Q: The target is RNA 2',3'-cyclic phosphodiesterase from Chloroflexota.

Target sequence: MENKIRAFIAIELDAENKTTIESFATSVKSKAPSGLRWVKADLLHLTLKFLGAITPIQVEQTSRAISRVVTDFHPFTLQFAGTGAFPNWRNPRTLWMGINKNETLTSLFRQLDAELTLLGFLAEVKPFSPHLTLCRVSDHVDPRLVQPLQKDFDAFSTTPLLPWKVHEVIFFKSLIQPGGPIYTPISKHGLK

Starting minibinder sequence: EPRFTEDQAYGALHDIFEEKGVSEEEAAAIMMRGKRELFGLIIDANNATLQDLLEAAEEFLRRR

The predicted pose of the binder on its target:
């Protein structure tokens, strides 16, 4: 028995922006079809790295690696930049908010990936495309019922949101459950 | 041991693909285009365990 846990590393959305995004989600829910699965406000995050199933030794190694990486970073801010749908609004399966390019975030992502690659984790080969997932669409939902929400998302993308203040990187344990995931902090790593 | 209905399994499989290094955009595409094949790898898709879902996702990716 391997005694592994599922884990990932992320930046949690700040409390003030959670309130604004939660209000937006509520306003859209009143006109949305059933079958949209909205991310709960306290689960809103930007993932830096998924680790999958890892051993207790890997947990300890990863926590130390995150601590090493964050010593090079001061608190910084992110700006939201638009909204979108994956794969596209013709066939919307994931509805999201974009995040403006940020050199500090990109550097943090790359340095974290480099440290974890030294520990034996697979390197990230795909372009870093930071976004905040708001909602996923259930299989049975007719995309033509979701497509009209694009106007609401477009309108929201012009709403002035507060800068997302980043003060820490969190190492999360993930428990996949029928009712949705449960995330439990393993360690929190404050920026300098 | 928790069991997943088909709809709950759909959401969980999306998460599992991301954990295996599939981008969120590609995971969405898999769930749209590959659902029939993926769910065909699950013995009882309306009463699956997490292990059943993990094995199905692994096999799906191996075939690609």

All structures and outcomes here come from computation, not from experiment.

Is binding to the target enhanced by the binder's Tyr10Asn swap?

A: No, predicted binding is diminished. Tyr10, in the binder's first helix, hydrogen-bonds to the target's Arg93 and rests against its Asp139. Asparagine only grazes the target's Arg37 and Asp139, probably because it lacks the reach of the ring. New contacts from binder His14 and Ala28 do not make up the difference, and the starting design remains the current lead.

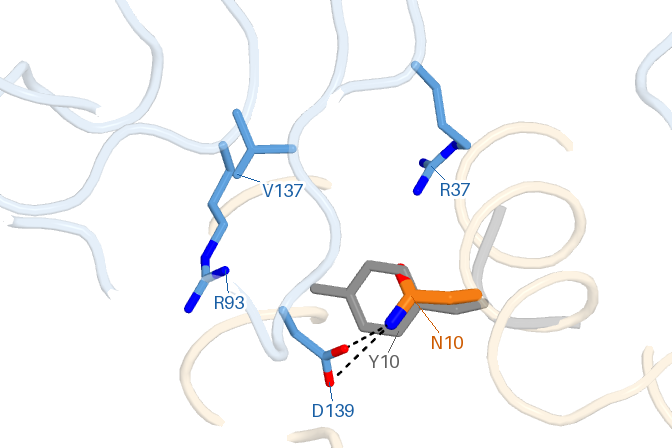
Tyr10Asn, with the old side chain in gray, the new one in orange, and target residues Arg37, Arg93, Val137 and Asp139 in blue. These views use one predicted model apiece and draw its polar contacts as dashes; some don't hold up in repeat predictions, and the text doesn't count them.

Q: Does the Gln8Arg mutant show enhanced affinity over the current lead?

A: No, its computed affinity is diminished, so Gln8 stays. This first-helix glutamine lies against Pro178 in a target loop. Arginine keeps that contact and adds a hydrogen bond to the proline's backbone, while binder Ala28 meets target Arg93. These gains leave the decline unexplained.

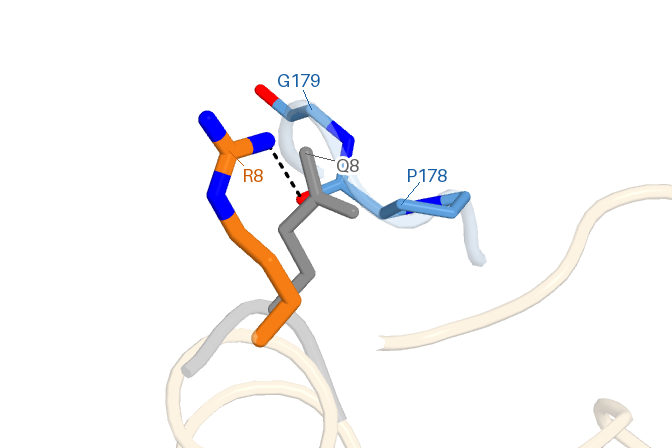
Gln8Arg beside the target's Pro178 and Gly179.

Q: Should I expect Glu26His to boost binding?

A: No, expect a steep decline. Glu26, in the binder's second helix, only brushes the target's Lys126, yet with histidine the binder cannot be placed reliably on the target. Losing a negative charge near that lysine may matter, though so slight a contact hardly accounts for the size of the effect. The swap is dropped.

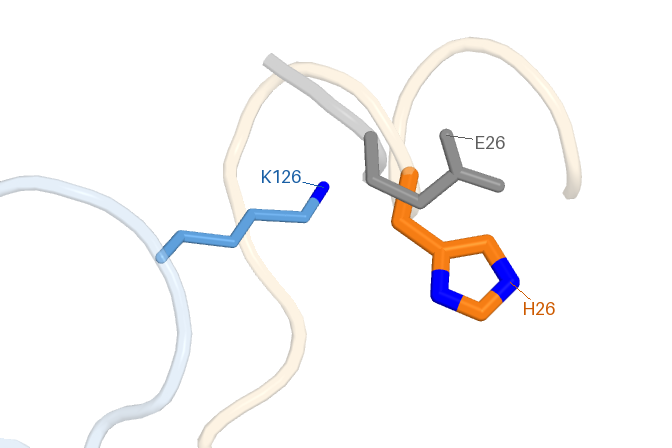
Glu26His with the target's Lys126.

Q: If Asp15Gln were made, would binding to the target suffer?

A: Yes, modelled binding would suffer badly, so the current lead keeps Asp15. From the first helix, this aspartate forms a salt bridge with Arg136 on a target strand. Glutamine is longer and neutral, and the mutant yields no trustworthy bound structure. The charge pair probably helps anchor the binder.

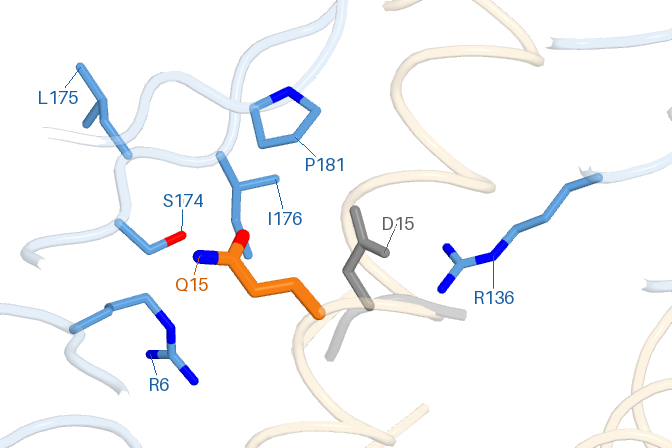
Asp15Gln overlaid on the earlier design's pose, with target residues including Arg6, Arg136 and Ile176.

Q: Does binding get worse or better with Glu19Asp?

A: Most likely neither, by the predictions. The binder's Glu19, in the first helix, lies against the target's Arg6 and Phe50 and forms a salt bridge with that arginine. Aspartate keeps the bridge and trades the other contacts for one with target Gly52. This suggests that either length serves when the charge is preserved. The current lead is unchanged.

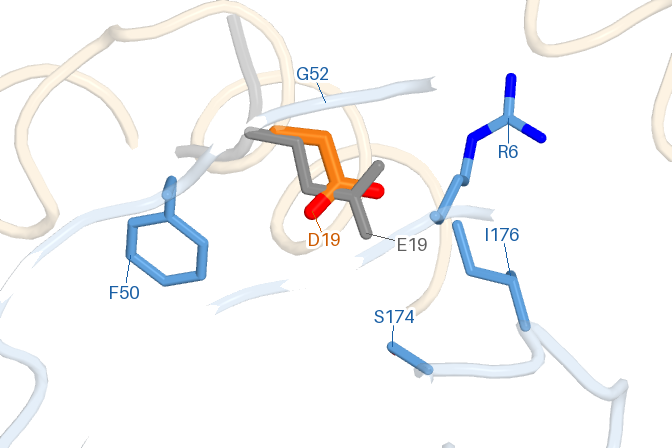
Glu19Asp among target residues including Arg6, Phe50 and Gly52.

Q: Is binding enhanced by the Ile16Arg swap?

A: No, it is predicted to be greatly diminished. Ile16, also in the binder's first helix, makes only glancing contact with the target's Ile176, and the mutant has no dependable placement. Arginine might disturb the binder's own hydrophobic packing or be repelled by the target's nearby Arg6, but the contacts establish neither. Ile16 stays.

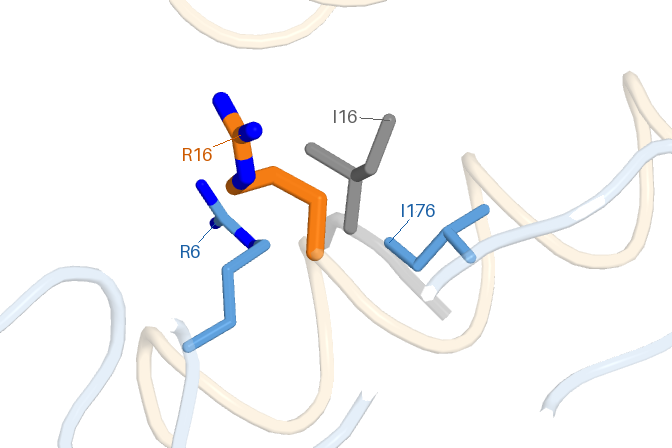
Ile16Arg overlaid on the earlier design's pose, with the target's Arg6 and Ile176.

Q: Does the Glu18Met mutant show enhanced affinity over the current lead?

A: Yes, its predicted affinity is enhanced, and it becomes the current lead. In the first helix, binder Glu18 lies against the target's Phe50 and forms a salt bridge with its Arg136. Methionine gives up the bridge and keeps the ring contact. A flexible, nonpolar side chain plausibly suits that aromatic surface better, while binder Asp15 and Glu24 still pair with the arginine. Glu24 also shifts its contacts, gaining a hydrogen bond to target Thr94 while losing one to His131 and its packing against Thr133.

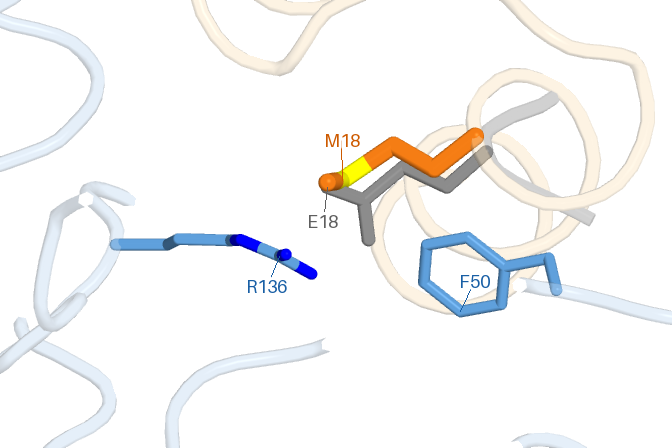
Glu18Met with the target's Phe50 and Arg136.

Q: Should I expect a boost from adding His14Glu?

A: No, expect no real change. The binder's His14, in the first helix, leans on the target's Arg136, whereas glutamate forms a salt bridge with its Arg37. Binder Glu19 picks up target Gly52, and binder Glu24 returns to its earlier contacts. The exchanges appear to cancel out, and His14 is kept.

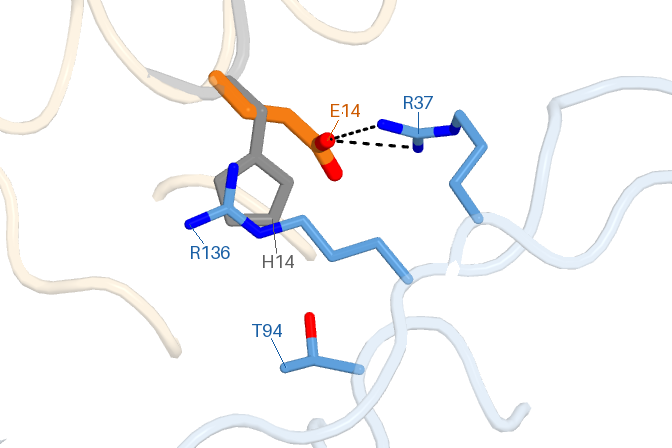
His14Glu with the target's Arg37, Thr94 and Arg136.

Q: If His14Asp were made, would binding suffer?

A: Yes, predicted binding would suffer severely, and the swap is set aside. Where histidine rests against the target's Arg136, aspartate leaves the whole binding arrangement uncertain. Charge alone is an unlikely cause, since glutamate is tolerated. Aspartate's shorter reach, or its poorer fit within a helix, may be responsible.

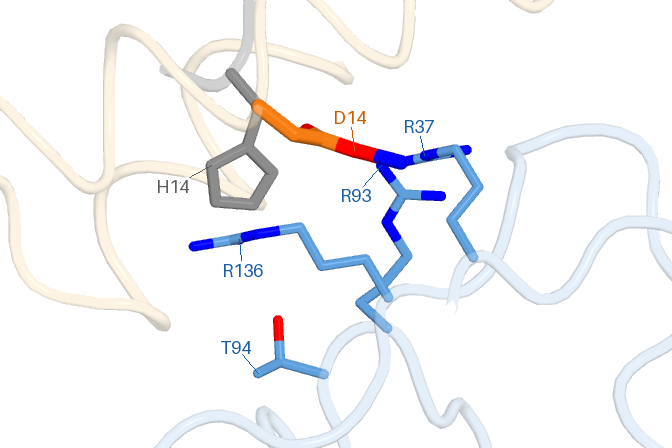
His14Asp with the target's Arg37, Arg93, Thr94 and Arg136.

Q: Can you tell me whether binding gets worse or better with Met32Val?

A: Better, most likely, according to the modelling. Met32, in the binder's second helix, sits against the target's loop residues Pro87 and Asn91. Valine holds both and also meets target Arg93, while binder Glu24 regains its hydrogen bond to target His131. A compact, branched side chain may fit this patch more snugly. The current lead now carries Glu18Met and Met32Val.

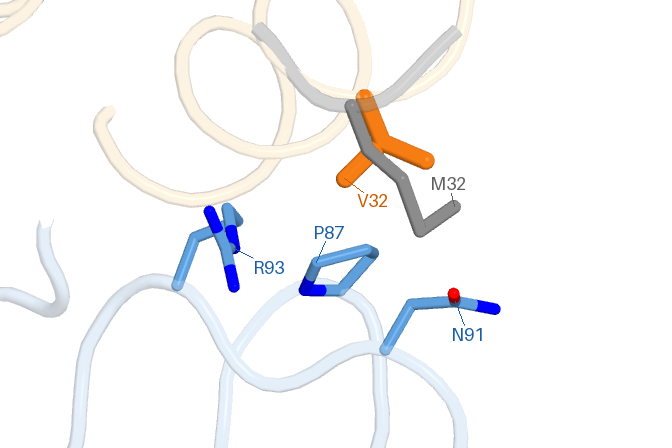
Met32Val beside the target's Pro87, Asn91 and Arg93.

Q: Is binding to the target enhanced by Glu26Phe?

A: No, computed binding is sharply diminished. In the current lead, Glu26 forms a salt bridge with the target's Lys126. Phenylalanine cannot supply that pairing, and no convincing complex emerges. Both histidine and phenylalanine fare badly here, which suggests a need for negative charge or a poor tolerance of rings. Glu26 stays.

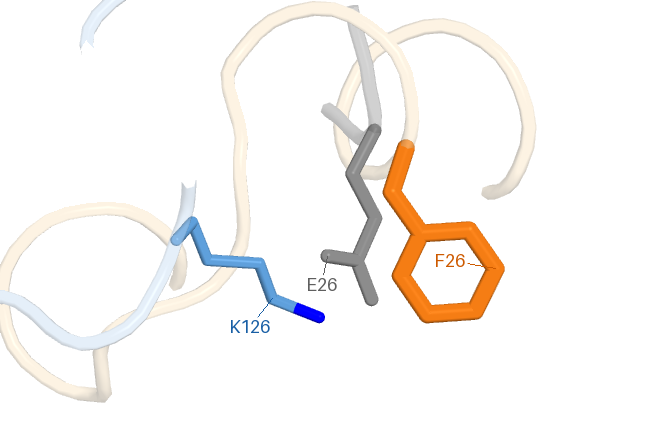
Glu26Phe with the target's Lys126.

Q: Does the Phe4Gln mutant show enhanced affinity over the current lead?

A: No, its expected affinity is much diminished, so Phe4 is retained. From a loop ahead of the binder's first helix, the ring nestles against the target's Ile176, Gln177 and Pro178. Glutamine merely skims Ile176. Binder Leu50 also loses touch with that isoleucine, as does binder Ala28 with target Arg93. A polar amide seems a poor substitute for a broad hydrophobic face.

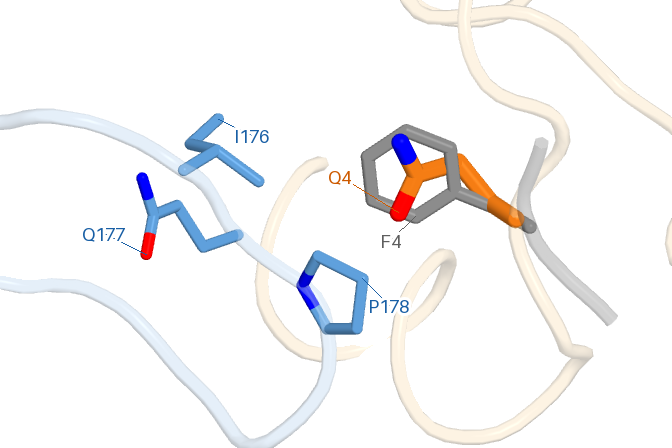
Phe4Gln beside the target's Ile176, Gln177 and Pro178.

Q: Should I expect His14Met to boost binding?

A: No, expect about the same binding. Methionine lies against the target's Arg136 just as histidine does. Taken with glutamate and aspartate, this suggests that the position accepts varied chemistry if the side chain is long enough. The current lead keeps histidine.

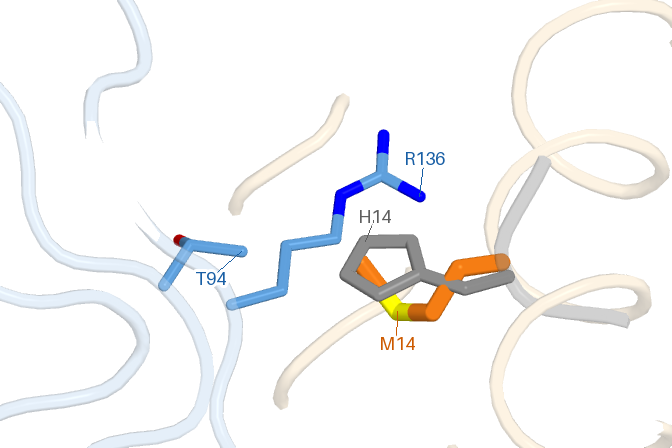
His14Met with the target's Thr94 and Arg136.

Q: If Glu25Lys were made, would binding suffer?

A: No, it is predicted to hold steady. Glu25, in the binder's second helix, rests on the target's Phe86, and so does lysine. The contact probably uses the hydrocarbon stretch that both side chains share, making the charge at the tip unimportant. The swap is not carried forward.

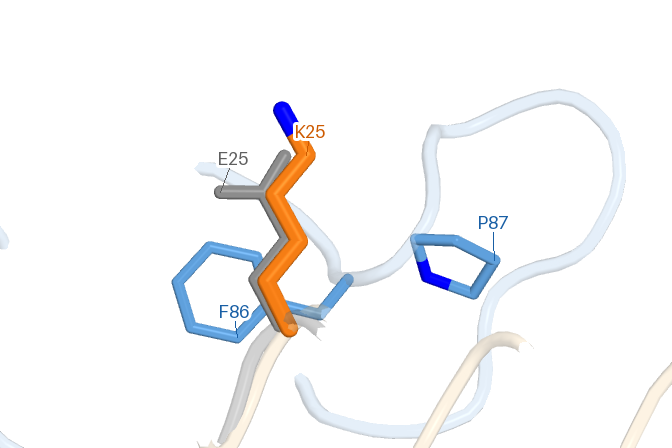
Glu25Lys with the target's Phe86 and Pro87.

Q: Does binding get worse or better with Ile43Arg?

A: Better, the predictions say, and the swap joins the current lead. Position 43 lies in a binder loop, where neither side chain makes lasting contact with the target. Elsewhere, binder Tyr10 gains contact with target Ser138, and binder His14 settles against target Arg93 and hydrogen-bonds to it. Binder Glu24 loses its hydrogen bond to target His131. The benefit is presumably indirect, and the contacts do not reveal how it arises.

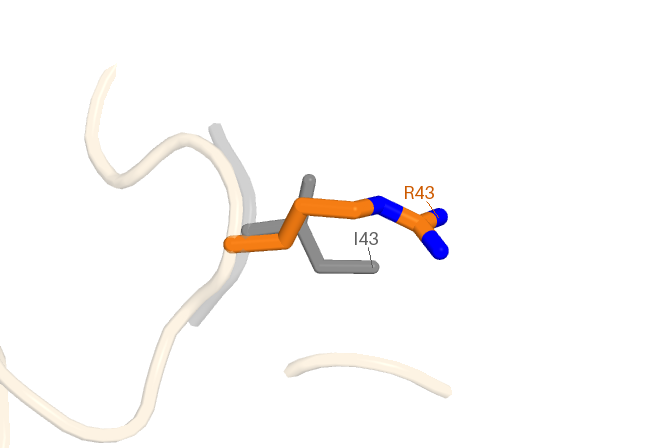
Ile43Arg, with no target residue near enough to be drawn.

Q: Is binding enhanced by the Phe4Met swap?

A: No, modelled binding is diminished, and Phe4 stays. The ring spans the target's Ile176, Gln177 and Pro178, but methionine holds only the proline. The new contacts of binder Tyr10 and His14 also disappear, although binder Tyr10 and Val32 gain interactions with target Arg93, and binder Glu24 with target His131. Hydrophobic character alone seems insufficient, since methionine, like glutamine, lacks the ring's breadth.

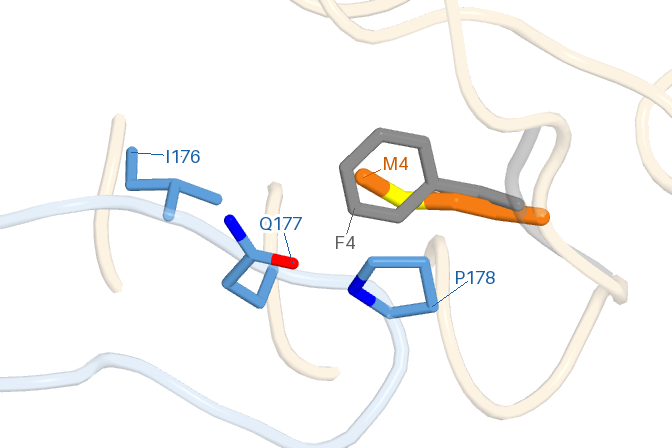
Phe4Met beside the target's Ile176, Gln177 and Pro178.

Q: Which design comes out best overall?

A: The one carrying Glu18Met, Met32Val and Ile43Arg. It is predicted to bind far better than the starting design, and its interface is modelled with confidence.

Its sequence is: EPRFTEDQAYGALHDIFMEKGVSEEEAAAIMVRGKRELFGLIRDANNATLQDLLEAAEEFLRRR

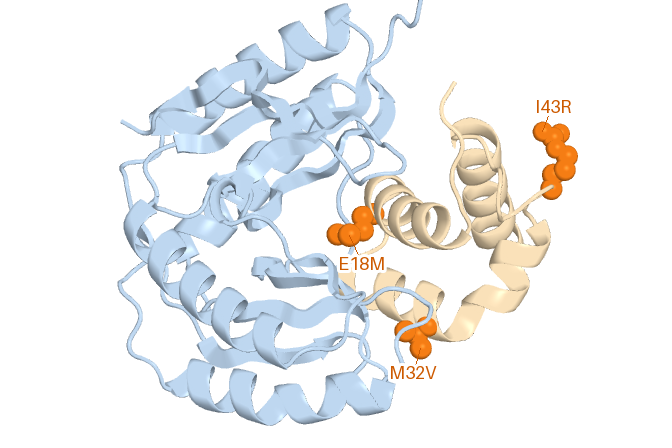
The whole final complex, with the target in pale blue, the binder in pale orange, and the side chains from Glu18Met, Met32Val and Ile43Arg as orange spheres.

Q: What does this target want from a binder?

A: The predictions favor acidic side chains facing the target's basic ones: binder Asp15 and Glu24 at target Arg136, binder Glu26 at target Lys126, and either acid at binder position 19 for target Arg6. Of these, Glu24 is supported by its contacts alone, since no mutant changes it.

They also favor well-shaped nonpolar and aromatic contacts: binder Phe4 across the target's Ile176 to Pro178 loop, Tyr10 at its Arg93 and Asp139, Met18 on its Phe50, and Val32 by its Pro87 and Asn91. Away from the interface, arginine is preferred to isoleucine at binder position 43. There is latitude at position 14 for histidine, glutamate or methionine, and at 25 for glutamate or lysine.

In the binder, the predictions argue against removing the acids at 15 and 26, giving up the rings at 4 and 10, placing aspartate at 14, or putting arginine at 8 or 16. An extra hydrogen bond or salt bridge does not by itself bring better predicted binding, and beside the target's Phe50, a nonpolar side chain at binder position 18 is favored even at the cost of a salt bridge.